Side-chain swaps in a minibinder against a HEAT repeat protein

A tyrosine juts from a helix of the target, a HEAT repeat-containing protein from Bacteroidota, with acidic side chains scattered around it. A 69-residue minibinder was modelled against this patch. Every structure described here was computed, and every binding outcome is a prediction drawn from those models, not a measurement.

Target sequence: MTIEEVFWDKSIKAKGKVAMIGDWLVQRELTLEELMGYAERQKAIDKATCIEAIEYATKKDPSISDDYLMAYVIETLADDEPRVKWESAKVIGNIIQYYPEQVGAAIDALLLNIPGGGTVVRWACAYALAEILKLATDHNKLLVPKVKELCEQEEDNGVRNKYLAAFKKLKI

Starting binder sequence: QYSPGIQFLVPIFLIAFAPPGPEAERLFALFRRLTEIVARIQGRTVPEVFREVLRGVRERLEEEERRRQ

Here is the predicted structure of the unmutated complex.
């Protein structure tokens, strides 16, 4: 069964598509390059499902990732579709520890998406920023005061708690 | 923003990530090699070059969509 056949089959629900494609990535029966290329040709709904499958796979086995995937999900944060944004931010959180040279670009992209972002987008960006803070890189000098400001402005308790848990772990 | 290497990498990405076939692996390998070369020539990282390629791909596909309707 191909990616195209999965998306054409209306009997397969969105979560079923995510699990099927995500398991193919984990088992290395599908490459990230193939899925990224397919996703870029899709409308926003199906593109978001592809990135959710990547999130599913990287959560299970982050070793499937590479620096091209990291660059890809940083770029898809700029996509207009909120589901593309929040799945991209979650993938960033899952894998950023392995790509220290991309941390600066990831921070910039995440911070751009928080003002005016919906609650799920802000939550996913907070998750990814918390993972970055826990890496304790030199970026933290500027990032910590910025994230404290974001936490103070945050209206949603779930989002705020992501920041607070990271502060507690870092004793800041 | 329009580096010369990016002009060639965008169409190669679109071909390399077409439907699977025996050439797909060779085209992916070619794309990676060319991206590495462009990065070296421009004094940039591979991720930086790839993100610019992705922006070019999006612009190209959005233009094609507008022409279809």
């Amino acid at each position: 069964m191909t990616i195209e056949e999965v998306f054409w089959d209306k009997s397969i629900k969105a979560k079923g598509k995510v699990a099927m494609i995500g398991d193919w990535l984990v088992q290395r029966e599908l490459t990230l390059e193939e899925l990224m290329g397919y996703a870029e040709r899709q409308k926003a709904i199906d593109k978001a499902t592809c990135i959710e499958a990547i999130e599913y796979a990287t959560k299970k086995d982050p070793s499937i990732s590479d620096d091209y995937l990291m660059a890809y999900v940083i770029e898809t944060l700029a996509d207009d579709e909120p589901r593309v944004k929040w799945e991209s931010a979650k993938v960033i959180g899952n894998i950023i520890q392995y790509y220290p040279e991309q941390v600066g670009a990831a921070i910039d992209a995440l911070l751009l998406n928080i003002p005016g972002g919906g609650t799920v987008v802000r939550w996913a960006c907070a998750y990814a920023l918390a993972e970055i803070l826990k890496l304790a890189t030199d970026h933290n000098k500027l990032l910590v005061p910025k994230v404290k400001e974001l936490c103070e402005q945050e209206e949603d308790n779930g989002v705020r708690n992501k920041y607070l848990a990271a502060f507690k772990k870092l004793k800041i | 923003q329009y580096s010369p290497g990016i002009q060639f990498l965008v169409p190669i990405f679109l071909i390399a990530f077409a439907p699977p076939g025996p050439e797909a692996e060779r085209l992916f390998a070619l794309f990676r090699r060319l991206t590495e070369i462009v990065a070296r020539i421009q004094g940039r990282t591979v991720p930086e070059v790839f993100r610019e390629v992705l922006r070019g791909v999006r612009e190209r596909l959005e233009e094609e969509e507008r022409r279809r309707q």

At the start, binder residues Arg32 and Thr35 in helix 2 and Val46 and Phe50 in helix 3 gathered around that tyrosine, target Tyr68. Arg32 also formed salt bridges with target Glu33 and Asp66, while Phe13 and Phe17 in the binder's helix 1 lay over target Gly37. Each step made one swap in the best design so far.

The first step was Arg51→Asp, in the binder's helix 3. The arginine had rested against target Ala71, Ile74 and Glu75 and hydrogen-bonded to Gln102. The variant ranked far lower than the start and was set aside. It could not be placed reliably on the target, so its contacts are unknown. Aspartate is probably too short to cover the same surface, and it would bring a negative charge near Glu75.

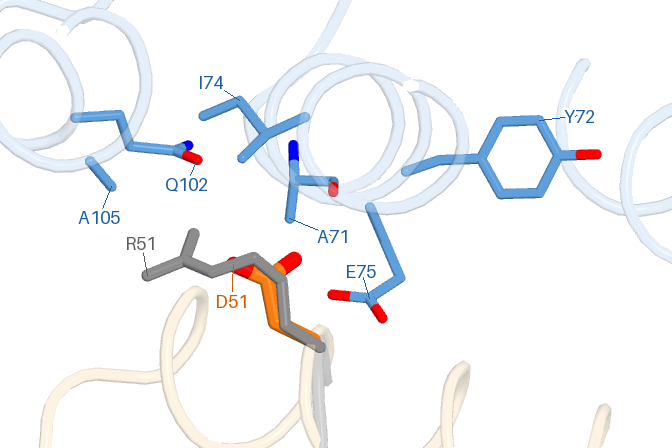
Arg51→Asp laid onto the earlier design's pose, with the old side chain gray, the new one orange and target residues, including Ala71, Ile74, Glu75 and Gln102, blue. Each close-up shows one of several predicted models, with close polar atoms joined by dashes; the text follows the consensus of the predictions, so the two can differ.

Next came Glu25→Arg in helix 2, where the glutamate had made no lasting contact with the target. The calculation favored this swap, and the variant became the best design so far. Arg25 formed a salt bridge with target Glu34, lay against Thr31 and Glu34, and hydrogen-bonded to the backbone of Glu29. Nearby, binder Pro20 met target Ile3 and Tyr38, and the backbone of binder Gly21 hydrogen-bonded to Glu34. Reversing the charge probably turned repulsion from this acidic patch into attraction.

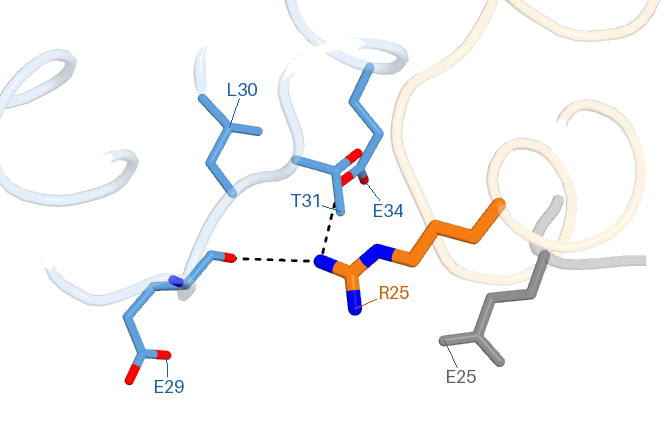
Glu25→Arg with target Glu29, Leu30, Thr31 and Glu34.

Pro19→Leu changed a binder loop residue that had no regular partner on the target. The ranking stayed about the same, so proline was retained. Leucine found no partner either. The contacts just gained by Pro20 and Gly21 disappeared, while binder Phe17 reached target Arg41, which suggests that those loop contacts were minor or easily replaced.

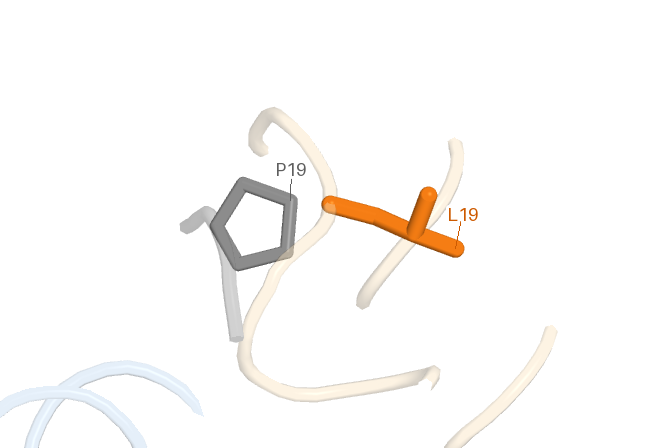
Pro19→Leu, with no target residue close enough to be drawn.

The following step, Arg51→Pro, replaced the binder arginine that spanned target Ala71, Ile74, Glu75 and Gln102. It was predicted to weaken binding greatly and was dropped. Proline still touched Ala71 and Glu75 but lost Ile74 and the hydrogen bond to Gln102, and binder Phe28 came away from target Tyr68. As with aspartate, the loss of arginine's reach and hydrogen bonding is a likely cause, and proline may also have strained the helix.

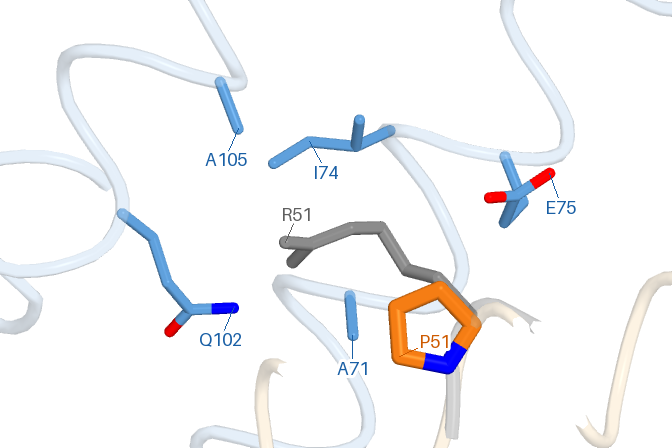
Arg51→Pro with target Ala71, Ile74, Glu75, Gln102 and Ala105.

Farther along helix 3, Arg58→Leu exchanged a side chain that formed a salt bridge with target Asp79 but also sat near the like charge of target Lys47. The calculation strongly disfavored the swap, and arginine stayed. No dependable pose emerged for the variant. Attraction to the acidic surface may have mattered more than repulsion from Lys47, and leucine has no charge to supply it.

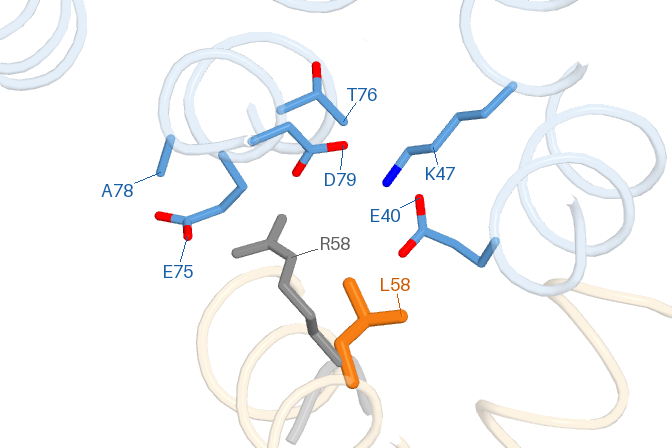
Arg58→Leu laid onto the earlier design's pose, with target residues including Glu40, Lys47, Glu75 and Asp79.

In the same helix, Leu61→His altered a residue that leaned on target Glu40. Predicted binding was essentially unchanged, and the swap was not adopted. Histidine hydrogen-bonded to the backbone of Glu40, and binder Arg58 gained a salt bridge with target Glu75, but the backbone of binder Leu14 lost its hydrogen bond to target Arg41. These gains and losses may have cancelled.

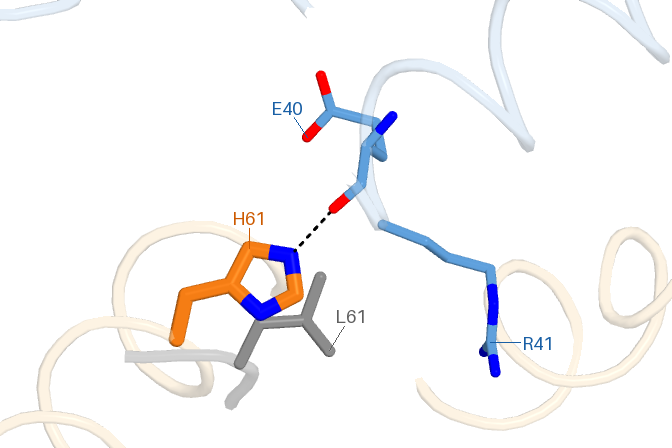
Leu61→His with target Glu40 and Arg41.

Leu61→Pro then replaced that same leucine beside target Glu40. This variant ranked lower, leaving leucine in place. Proline made no consistent contact with the target. Leucine and histidine had both reached Glu40, so the cost plausibly came from losing that contact, from proline's disruption of helical hydrogen bonding, or from both.

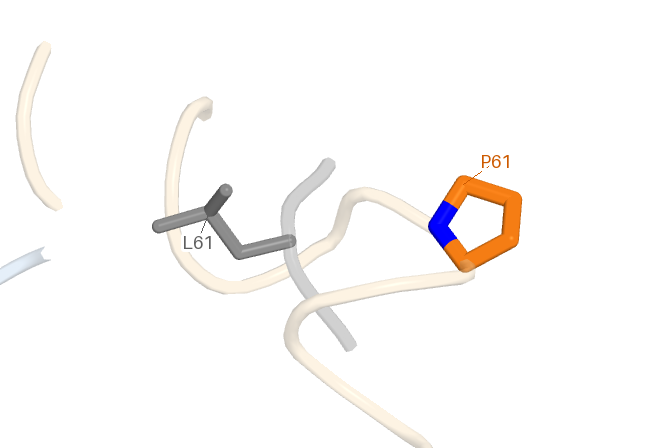
Leu61→Pro, with the old binder laid onto the new pose and no target residue near enough to be drawn.

In helix 1, Pro11→Arg changed a position with no persistent target contact. The swap was predicted to strengthen binding and joined Arg25 in the best design so far. The new arginine did not engage the target either, and binder Phe28 lost its contact with target Tyr68, so the contacts do not explain the gain. Removing a proline may have steadied the helix, or the added positive charge may have suited the acidic target at a distance.

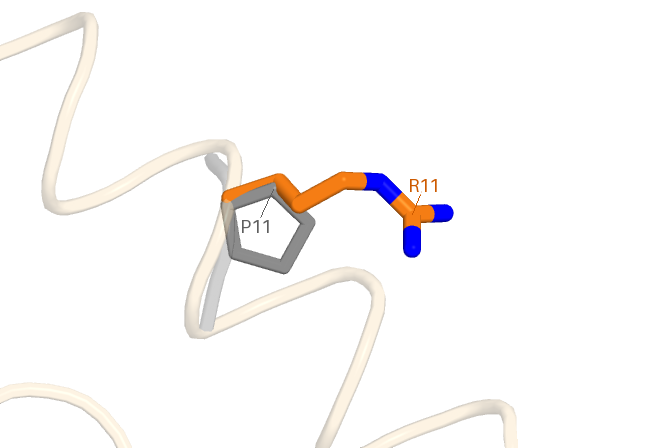
Pro11→Arg, with no target residue close enough to be drawn.

Phe17→Val shortened a helix 1 side chain that covered target Glu33 and Gly37. The calculation had no real preference, and the swap was not kept. Valine touched only Gly37. Binder Pro20 parted from target Ile3, Glu4 and Tyr38, and binder Arg58 came near target Lys47. The aromatic ring apparently contributed little overall.

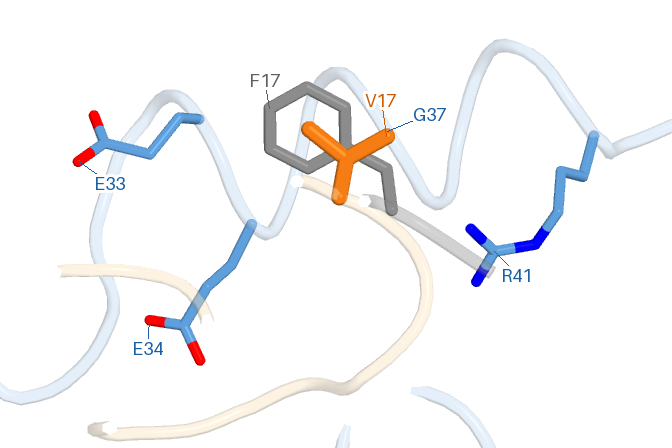
Phe17→Val with target Glu33, Glu34, Gly37 and Arg41.

In helix 2, Phe28→Arg replaced a ring that rested on target Glu33. The variant ranked about level with the best design so far, which kept its phenylalanine. Arginine preserved the Glu33 contact and hydrogen-bonded to target Thr31, and binder Phe50 reached target Met36. However, binder Phe17 left target Gly37, binder Pro20 left target Ile3 and Glu4, and binder Arg58 approached target Lys47. The swap seems to have traded contacts without a net benefit.

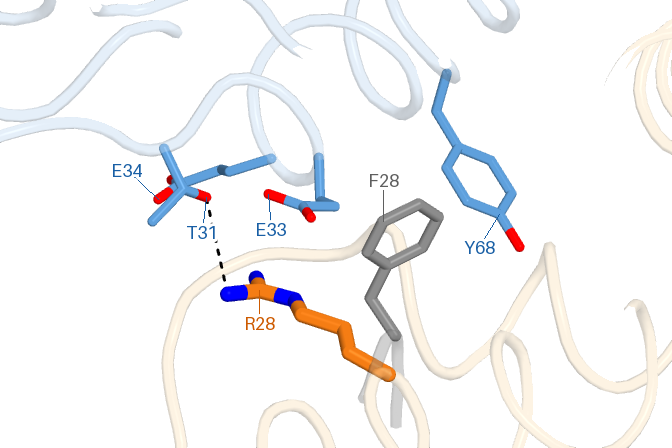
Phe28→Arg with target Thr31, Glu33, Glu34 and Tyr68.

Phe17→Ser returned to the binder ring lying over target Glu33 and Gly37. This variant ranked higher, and Ser17 was carried forward with Arg11 and Arg25. Serine stayed against Gly37 and hydrogen-bonded to target Arg41. Binder Phe50 and Leu61 gained contacts with target Met36 and Arg41, respectively, while binder Pro20 lost the same contacts as in the valine variant. Since valine had made no difference, smaller size alone is an unlikely explanation, and the hydroxyl's bond to Arg41 is a more plausible one.

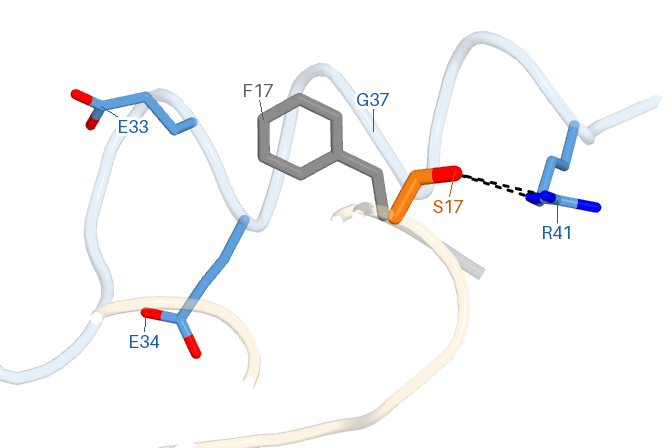
Phe17→Ser with target Glu33, Glu34, Gly37 and Arg41.

Arg58→Glu reversed the charge of a helix 3 residue that by now only grazed target Glu75 and Asp79. A large weakening of binding was predicted, and the swap was discarded. The variant's position on the target was too uncertain to assign contacts. Glutamate would probably be repelled by those acids, but neutral leucine had also ranked far lower, which points to the loss of arginine itself. Its charge may have counted even with little direct contact.

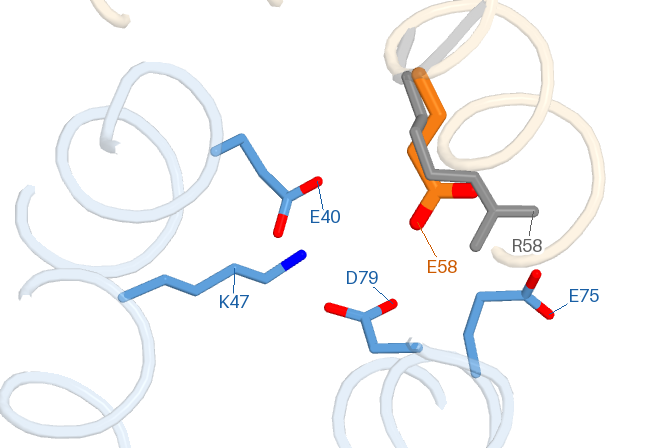
Arg58→Glu laid onto the earlier design's pose, with target Glu40, Lys47, Glu75 and Asp79.

Near the beginning of helix 3, Val46→Met lengthened a side chain that sat against target Tyr68. It was neither favored nor disfavored by the calculation, so valine remained. Methionine touched target Asp67 as well as Tyr68, and binder Phe13 reached target Glu40. Perhaps offsetting this, binder Arg51 lost its hydrogen bond to target Gln102, and binder Leu61 drew away from Glu40.

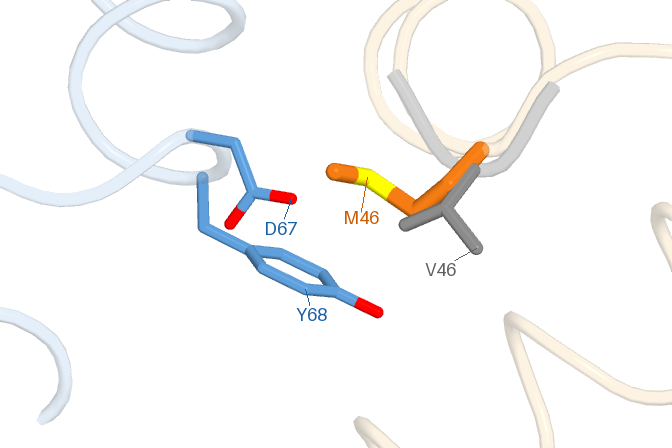
Val46→Met with target Asp67 and Tyr68.

Val46→Pro changed the same neighbor of target Tyr68. The ranking hardly moved, and valine was again retained. Proline held the Tyr68 contact, while binder Phe13 met target Glu40 and binder Pro20 met target Ile3 and Tyr38. Proline is often tolerated in a helix's first turn, where no backbone NH is needed for helical hydrogen bonds, which may explain the contrast with positions 51 and 61.

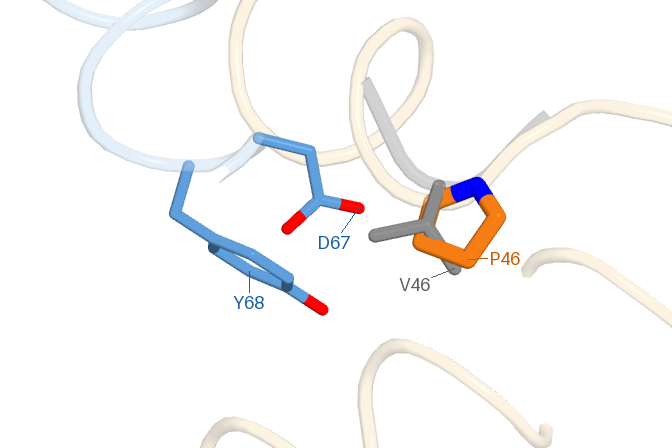
Val46→Pro with target Asp67 and Tyr68.

Arg25→Lys exchanged the helix 2 arginine that touched target Thr31, paired with Glu34 and hydrogen-bonded to the backbone of Glu29. Predicted binding was about equal, and arginine stayed. Lysine kept the packing and the salt bridge but lacked the backbone hydrogen bond. This suggests that a long, positive side chain near Glu34 was the main advantage over the original glutamate.

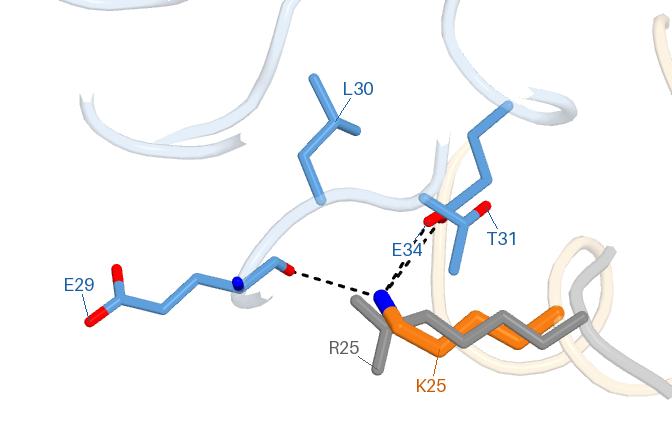
Arg25→Lys with target Glu29, Leu30, Thr31 and Glu34.

The best design overall combined Pro11→Arg, Phe17→Ser and Glu25→Arg. It ranked far higher than the start, and its interface was predicted with confidence.

Final binder sequence: QYSPGIQFLVRIFLIASAPPGPEARRLFALFRRLTEIVARIQGRTVPEVFREVLRGVRERLEEEERRRQ

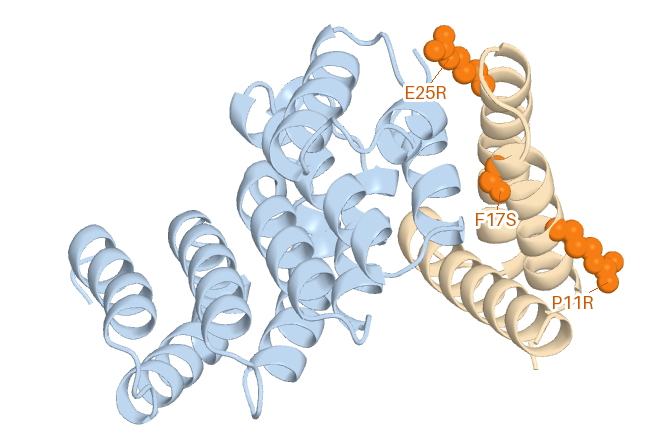
The whole final complex, with the target pale blue, the binder pale orange and the side chains that differ from the start as orange spheres.

Against this target, the predictions favor long, positive binder side chains facing the acidic surface: arginine or lysine at position 25 beside target Glu34, arginine at 51 reaching across target Ala71 and Ile74 to Gln102, and arginine at 58 near target Glu75 and Asp79. They also favor a small hydrogen-bonding residue, serine, at binder position 17 beside target Arg41, and arginine over proline at 11. Position 61 accepted leucine or histidine, both of which reached target Glu40, while positions 19, 28 and 46 tolerated the swaps tried.

The favored design also kept binder Arg32, Thr35 and Phe50 around target Tyr68, and binder Leu54 and Arg55 against target Glu75, although no swap tested these. The predictions argue against acidic side chains at binder positions 25, 51 and 58, against trading the charge at 58 for leucine, and against proline within helix 3 at 51 or 61.